# Working a nanobody against an Arsenophonus metallopeptidase domain

The surface this nanobody covers is a set of strands and flanking loops, mixing greasy side chains with charged ones. It belongs to an M10 family metallopeptidase C-terminal domain-containing protein from an unclassified Arsenophonus. Every structure and binding effect here is computed, not measured.

Target sequence: MRTGPVERNIFVYLSFEDSKSSAPDRIMDFQTGEDKIDLSCLNKILYDNYSGQHILNFVNDFDRKPGEMKIIYDPVSHWSRLLINTNNDDISDFAIDIYGYVNKFTDFILNQ

Starting nanobody: EVQLVESGGGLVQAGGSLRLSCVASGISISYAWMAWYRQPPGNERDWVATIISDGTRYADSVKGRFTVSRDNAKNTLYLQMNSLEPEDTATYYCWDYEHEIWGQGTLVTVSS

Folding the sequences together gives this model.
Amino acid sequence: MRTGPVERNIFVYLSFEDSKSSAPDRIMDFQTGEDKIDLSCLNKILYDNYSGQHILNFVNDFDRKPGEMKIIYDPVSHWSRLLINTNNDDISDFAIDIYGYVNKFTDFILNQ
Amino acid sequence: EVQLVESGGGLVQAGGSLRLSCVASGISISYAWMAWYRQPPGNERDWVATIISDGTRYADSVKGRFTVSRDNAKNTLYLQMNSLEPEDTATYYCWDYEHEIWGQGTLVTVSS
Repeated sequence: MRTGPVERNIFVYLSFEDSKSSAPDRIMDFQTGEDKIDLSCLNKILYDNYSGQHILNFVNDFDRKPGEMKIIYDPVSHWSRLLINTNNDDISDFAIDIYGYVNKFTDFILNQ
Repeated sequence: EVQLVESGGGLVQAGGSLRLSCVASGISISYAWMAWYRQPPGNERDWVATIISDGTRYADSVKGRFTVSRDNAKNTLYLQMNSLEPEDTATYYCWDYEHEIWGQGTLVTVSS
């Protein structure tokens, strides 16, 4: 049982260069349902770069469309990895390593 | 094409040591999210250890005896196994979480 104040963090990403898949940023101790990952600036960059034709969206499999995202969670190690494809290939070029489970429906901010 | 090839298995006496290798091709392992699994004869695959970027996790049964590491120059993941017990007898596999690819496995037999 938690006895202190609940701390809610918002992890903000301002550029696709902030967490390249070749050197992912790491979020420790993510609190599902409390903490948020704010990708709204990235979503705007993507929107602007593709003349409004592409936005960030979760998919099951990458299909060569910019803005496709996947979140992978391993319950055994308790790690998640967010993967974003920012171009027209099937390879993610943005990634975040997260210690904890991330609920893709509640824990992301995609629009502001 | 992503491929993982394990090697270094063999027969060893209880109390001995082995180092397993998993050579990757088609991906860089520098920040890869990978794991070692093992399959004892007649049983399902069991998790052994995970490495994500520079973080590591171990199954309770191997903590303090097994160490996972990587050599970025050789694009190789290692599993150092010390103080081996007959219960460690299994085929050992490396796994890549992002691409969902298994290696072919390497057999470790620990004799009494």

Numbering runs sequentially along each chain, without an antibody scheme. Changes are always to the binder and are judged against the parent, the best design so far.

## Trial 1: glutamate 98 to glutamine

Problem: In CDR3, Glu98 forms a salt bridge with target Arg81 and rests on Leu83. Assess whether the change damages binding.

Solution: It does; predicted binding suffers. Glutamine still touches target Leu83, but loses the bridge, so the negative charge probably matters.

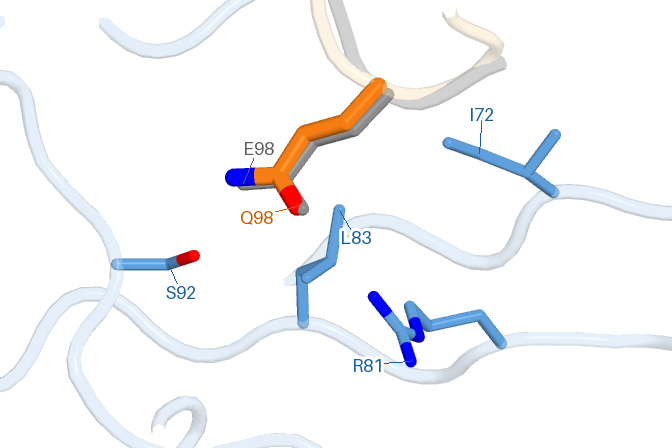
Glutamate 98 to glutamine near target Arg81 and Leu83, with the old side chain gray, the new orange and the target blue. Throughout, dashed lines are the polar contacts of just the one model drawn; the text follows the consensus of the predictions, so the two can differ.

## Trial 2: aspartate 54 to glutamate

Problem: Asp54 in CDR2 makes a salt bridge with target Arg26. Before this variant is ordered, does it hurt binding?

Solution: Yes, modelled binding suffers. The pose shifts, and glutamate lies against target Arg26 and Trp79 without bridging. The same charge apparently needs the shorter reach.

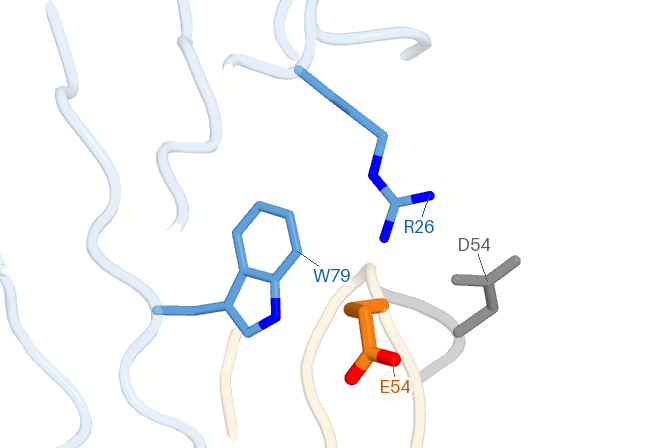
Aspartate 54 to glutamate near target Arg26 and Trp79, with the old binder laid onto the new pose.

## Trial 3: alanine 32 to arginine, aspartate 54 to serine, arginine 57 to serine

Problem: Ala32 grazes target Arg81, Asp54 pairs with target Arg26, and Arg57 touches target Ser77 and hydrogen-bonds to Tyr99. Is binding strength sacrificed?

Solution: Yes, heavily, in the prediction. No reliable pose emerges. Removing the salt bridge may contribute, but the three effects cannot be separated.

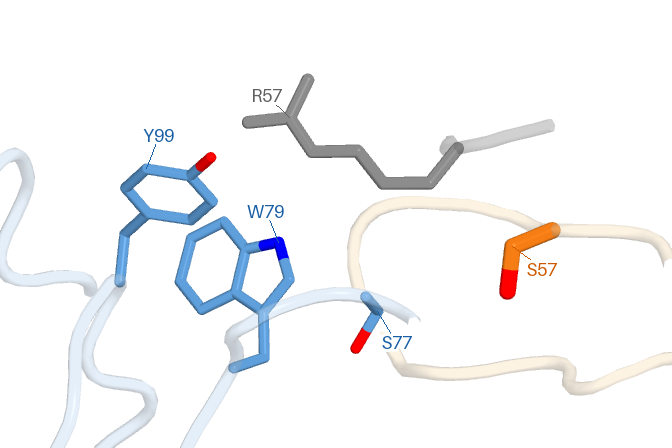
Arginine 57 to serine near target Ser77, Trp79 and Tyr99.

## Trial 4: threonine 50 to isoleucine

Problem: Thr50 in CDR2 rests on target Ser77. What is the binding outcome?

Solution: A predicted reduction. Isoleucine meets target Val76 instead, and binder Trp33 and Ile52 lose some packing. Extra bulk may crowd these neighbours.

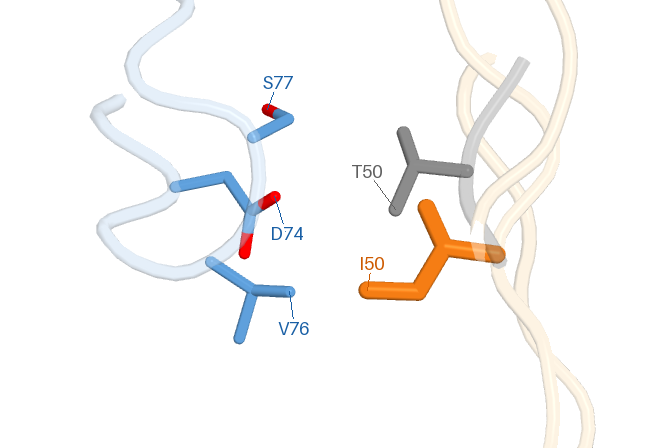
Threonine 50 to isoleucine near target Asp74, Val76 and Ser77.

## Trial 5: tyrosine 97 to threonine

Problem: Tyr97 in CDR3 leans on and hydrogen-bonds to target Asp74. True or false: the variant binds less tightly than the parent.

Solution: False; it is predicted to bind more tightly and becomes the parent. Threonine only brushes target Asp74, so the contacts do not explain the gain.

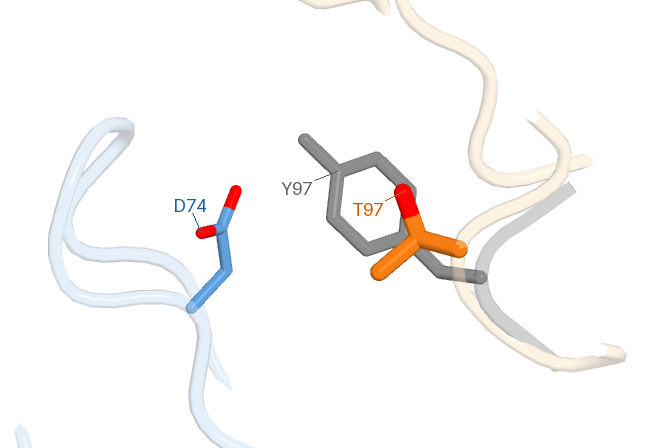
Tyrosine 97 to threonine beside target Asp74.

## Trial 6: serine 53 to leucine

Problem: Ser53 in CDR2 hydrogen-bonds to target Arg81 and Asp97. Assess whether leucine damages binding.

Solution: It does; computed binding suffers badly, with no dependable pose. Leucine has no hydroxyl for these charged partners and may also be too large.

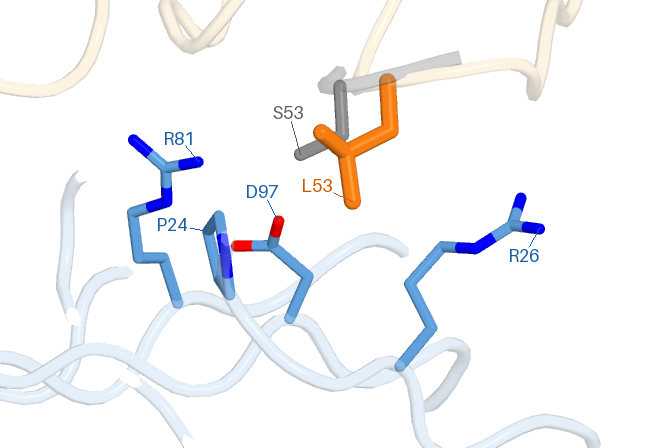
Serine 53 to leucine near target Pro24, Arg26, Arg81 and Asp97.

## Trial 7: tyrosine 31 to asparagine

Problem: Tyr31 in CDR1 covers target Ser22, Ala23 and Pro24, while its backbone hydrogen-bonds to target Arg81. Would asparagine hurt binding?

Solution: No, it is predicted to help, and is carried forward. Asparagine keeps the contacts with target Pro24 and Arg81 and adds a hydrogen bond to the Ser22 backbone. This loop seems to prefer a compact polar partner.

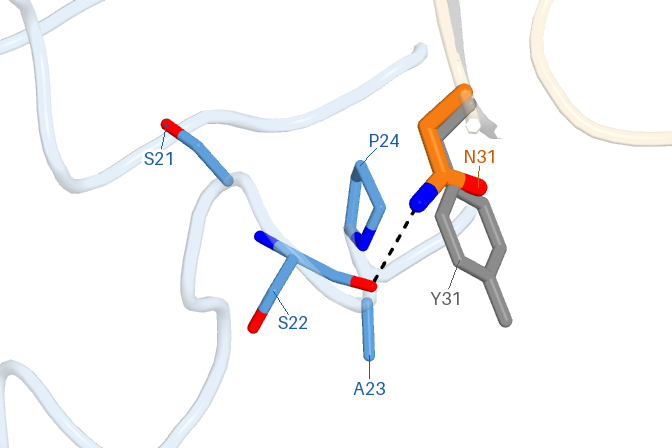
Tyrosine 31 to asparagine beside target Ser21 through Pro24.

## Trial 8: threonine 50 to tyrosine, glycine 55 to alanine, arginine 57 to lysine

Problem: Thr50 touches target Ser77, Gly55 skims target Arg26, and Arg57 lies on target Tyr99. Do the changes sacrifice binding strength?

Solution: Yes, predicted strength falls sharply, and the pose is uncertain. Crowding at 50 would echo trial 4, though no single change can be blamed.

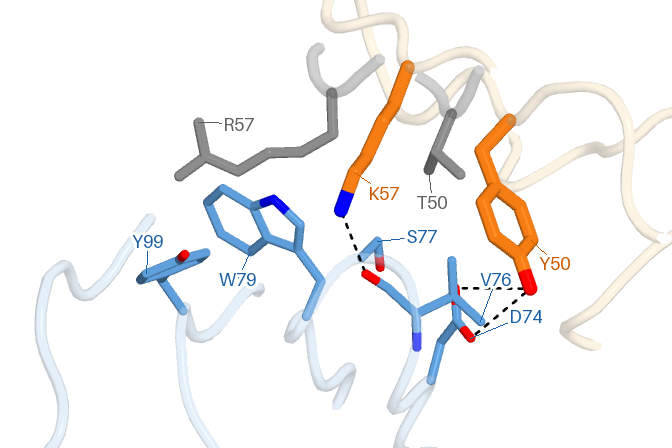
Threonine 50 to tyrosine and arginine 57 to lysine near target Asp74, Ser77 and Tyr99.

## Trial 9: tryptophan 33 to phenylalanine, isoleucine 52 to leucine, glycine 55 to arginine

Problem: Trp33 sits on target Ile72, Asp74, Trp79, Ser80 and Arg81. Ile52 meets target Trp79, Arg81 and Asp97, and Gly55 hardly reaches target Arg26. What happens to binding?

Solution: A predicted improvement, and all three changes join the parent. Phe33 covers the same patch, Leu52 gains packing and a backbone hydrogen bond with target Tyr99, and Arg55 spreads across target Met28, Trp79 and Tyr99. Binder Thr50 now hydrogen-bonds to target Asp74, and binder Asn31 to target Arg26. Broader coverage may help, but this trial cannot divide the credit.

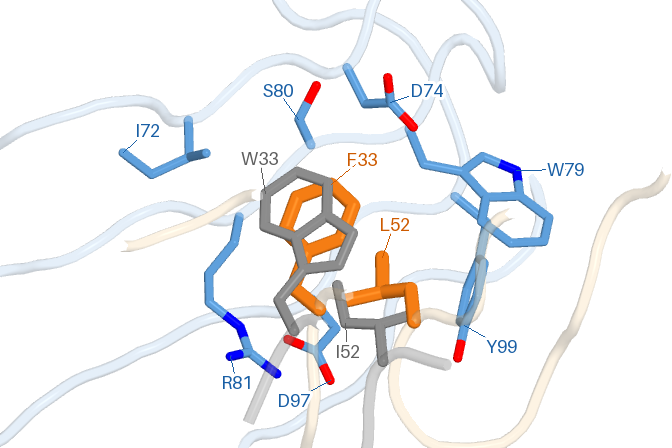
Tryptophan 33 to phenylalanine and isoleucine 52 to leucine near target Ile72, Trp79, Arg81 and Tyr99.

## Trial 10: phenylalanine 33 to serine

Problem: Phe33 lies across the target's strands at Ile72, Trp79 and Arg81. True or false: the variant binds less tightly.

Solution: True; predicted binding is far weaker, with no trustworthy pose. Serine is probably too small to fill the ring's place.

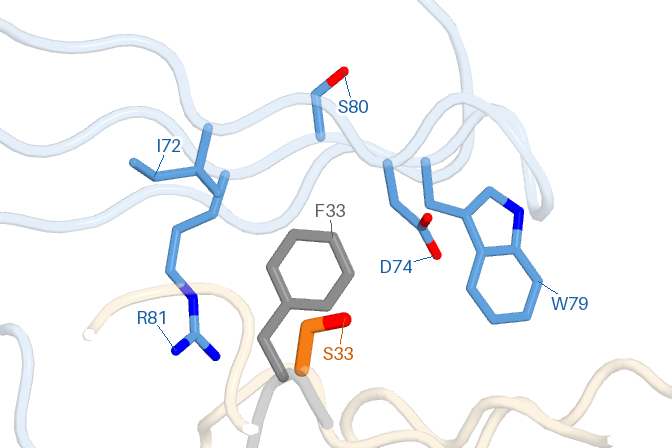
Phenylalanine 33 to serine near target Ile72, Trp79 and Arg81, with the variant laid onto the parent's pose.

## Trial 11: phenylalanine 33 to tryptophan, aspartate 54 to serine, arginine 55 to lysine

Problem: Phe33 covers the target's strands, Asp54 bridges to target Arg26, and Arg55 spans target Met28, Trp79 and Tyr99. Assess whether the changes damage binding.

Solution: They do, severely, in the model, and no convincing pose remains. The larger ring, the missing negative charge or the lysine could each contribute.

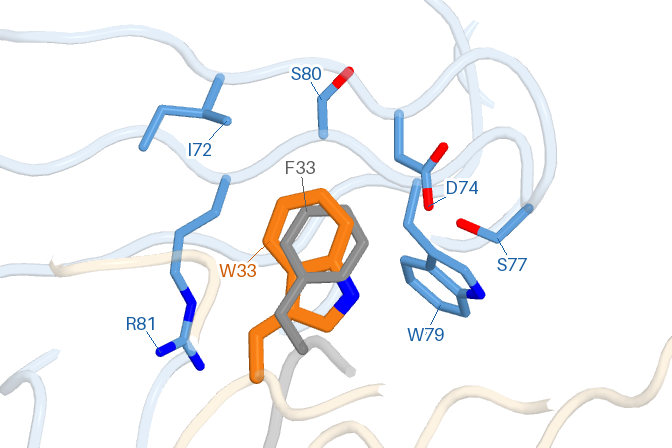
Phenylalanine 33 to tryptophan near target Ile72, Asp74, Trp79 and Arg81.

## Trial 12: serine 53 to valine

Problem: The Ser53 hydroxyl links target Arg81 and Asp97. Before valine goes on the order sheet, does it hurt binding?

Solution: Yes, predicted binding suffers greatly. Valine touches target Pro24 but makes neither hydrogen bond, and binder Arg55 ends up near the like-charged target Arg26. As with leucine, a greasy group seems misplaced here.

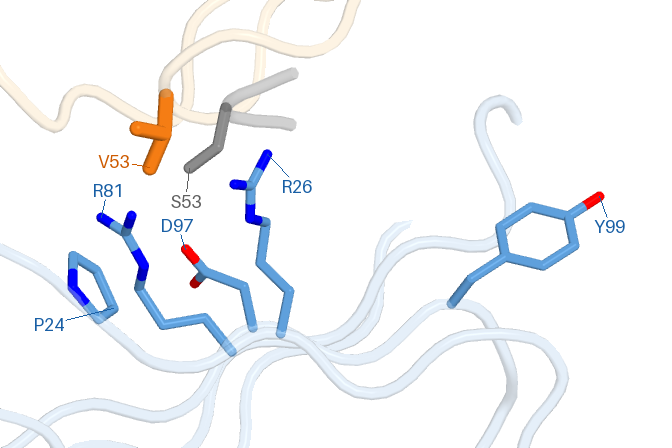
Serine 53 to valine near target Pro24, Arg26, Arg81 and Asp97.

## Trial 13: glutamate 98 to tyrosine

Problem: Glu98 pairs with target Arg81 beside Leu83. Does tyrosine sacrifice binding strength?

Solution: Yes, much of the predicted strength goes. The ring reaches target Phe62, Lys70, Ile72 and Leu83, yet this packing apparently cannot replace the salt bridge.

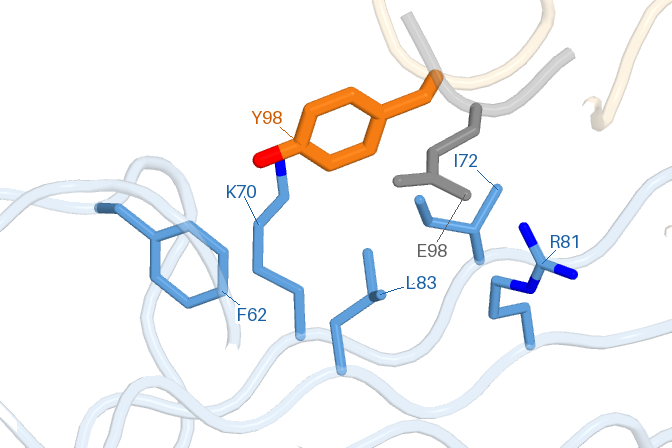
Glutamate 98 to tyrosine among target Phe62, Lys70, Ile72, Arg81 and Leu83.

## Trial 14: arginine 55 to glutamine

Problem: Arg55 rests on target Met28, Trp79 and Tyr99. What is the binding outcome?

Solution: No meaningful predicted shift, so the parent stays. Glutamine touches the same residues, suggesting that the positive charge is dispensable. Binder Asn31 loses its hydrogen bond to target Arg26 at no evident cost.

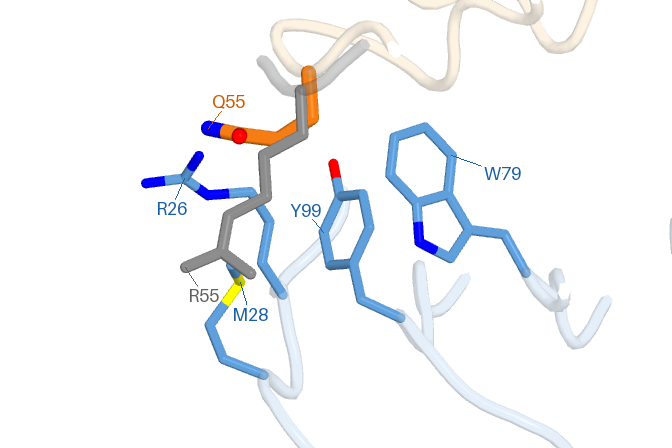
Arginine 55 to glutamine near target Met28, Trp79 and Tyr99.

## Trial 15: phenylalanine 33 to tryptophan

Problem: Phe33 contacts target Ile72, Asp74 and Trp79 through Arg81. True or false: restoring the original tryptophan alone loosens binding.

Solution: True; predicted binding is much looser. Tryptophan touches the same residues, but binder Thr50 loses its hydrogen bond to target Asp74, and framework Trp47 leaves target Ser77. In this parent, the bigger ring probably disturbs its neighbours.

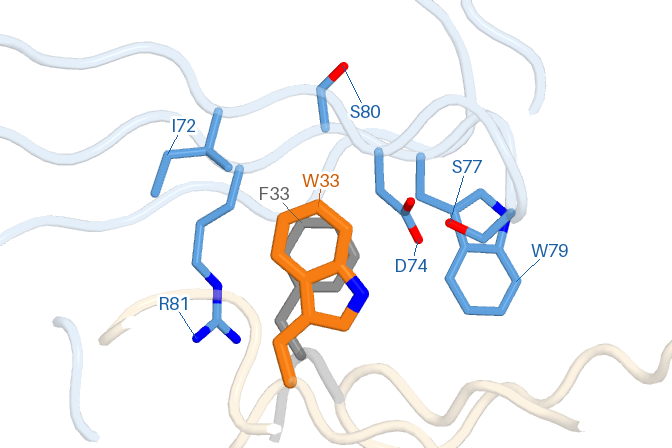
Phenylalanine 33 to tryptophan near target Asp74, Ser77, Trp79 and Arg81.

## Trial 16: asparagine 31 to tyrosine, alanine 32 to asparagine, threonine 97 to leucine

Problem: Asn31 hydrogen-bonds to target Ser22, Arg26 and Arg81, Ala32 grazes target Arg81, and Thr97 touches target Asp74. Assess whether binding is damaged.

Solution: It is; computed binding declines. Tyr31 drops the bonds to target Ser22 and Arg26, Asn32 adds little, and Leu97 also reaches target Ile72. Undoing trial 7 is a plausible cause, though not isolated here.

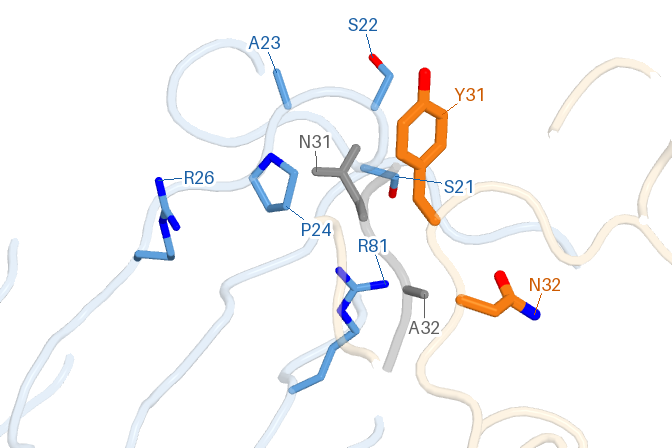
Asparagine 31 to tyrosine and alanine 32 to asparagine near target Ser22, Pro24, Arg26 and Arg81.

## Trial 17: serine 53 to glycine, arginine 57 to asparagine, glutamate 98 to glutamine

Problem: Ser53 bonds to target Arg81 and Asp97, Arg57 to the target's Ser77 backbone, and Glu98 to target Arg81. Would these changes hurt binding?

Solution: Yes, predicted binding drops steeply, with no credible pose. Removing two side-chain partners of target Arg81 may be responsible, although the change at 57 could matter too.

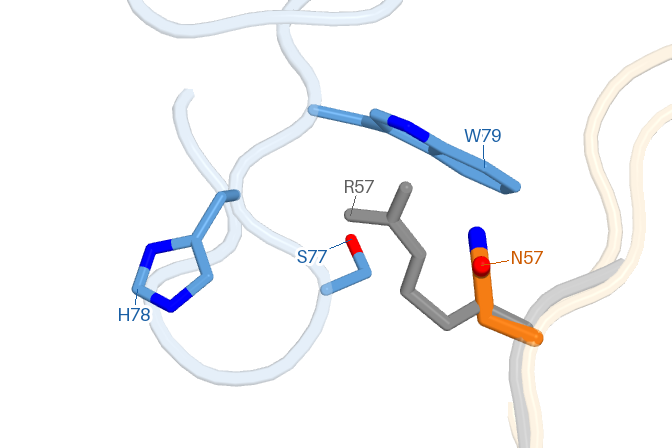
Arginine 57 to asparagine near target Ser77, His78 and Trp79, with the variant laid onto the parent's pose.

## Trial 18: arginine 55 to methionine

Problem: Arg55 stretches over target Met28, Trp79 and Tyr99. Does methionine sacrifice binding strength?

Solution: Yes, predicted strength falls. Methionine touches target Arg26 and Trp79 but leaves Met28 and Tyr99, and binder Leu52 loses its backbone bond to target Tyr99. Since uncharged glutamine is tolerated, lost coverage is a likelier cause than lost charge.

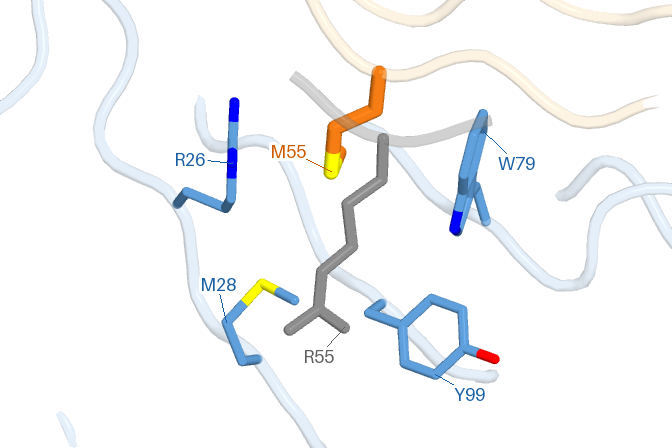
Arginine 55 to methionine near target Arg26, Met28, Trp79 and Tyr99.

## What this target wants

The best design comes from trial 9 and is predicted to bind far better than the start, with a confidently modelled interface. Its changed residues are Asn31, Phe33, Leu52, Arg55 and Thr97.

Final nanobody: EVQLVESGGGLVQAGGSLRLSCVASGISISNAFMAWYRQPPGNERDWVATILSDRTRYADSVKGRFTVSRDNAKNTLYLQMNSLEPEDTATYYCWDTEHEIWGQGTLVTVSS

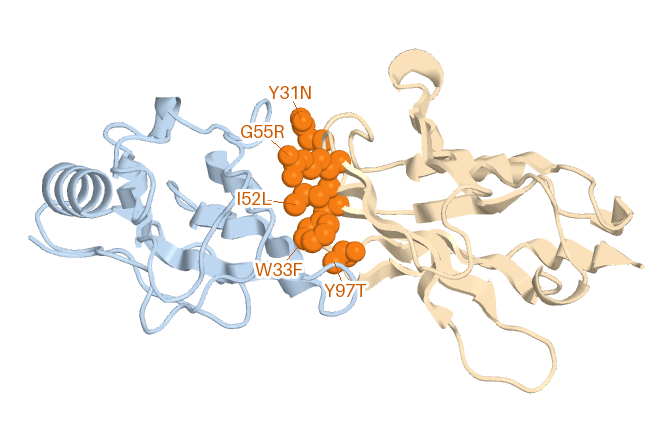
The final complex, with the target pale blue, the binder pale orange and changed side chains as orange spheres.

The predictions favor phenylalanine at 33 on the target's strands, serine at 53 between target Arg81 and Asp97, and two acidic anchors: Asp54 for target Arg26 and Glu98 for target Arg81. Around these, they favor asparagine at 31, threonine at 50 and 97, and arginine or glutamine at 55 over target Met28, Trp79 and Tyr99. Leu52 and Arg57 add contacts, but neither is tested alone.

They argue against serine or tryptophan at 33 in this design, greasy side chains at 53 and 55, extra bulk at 50, a longer acid at 54, and losing the charge at 98.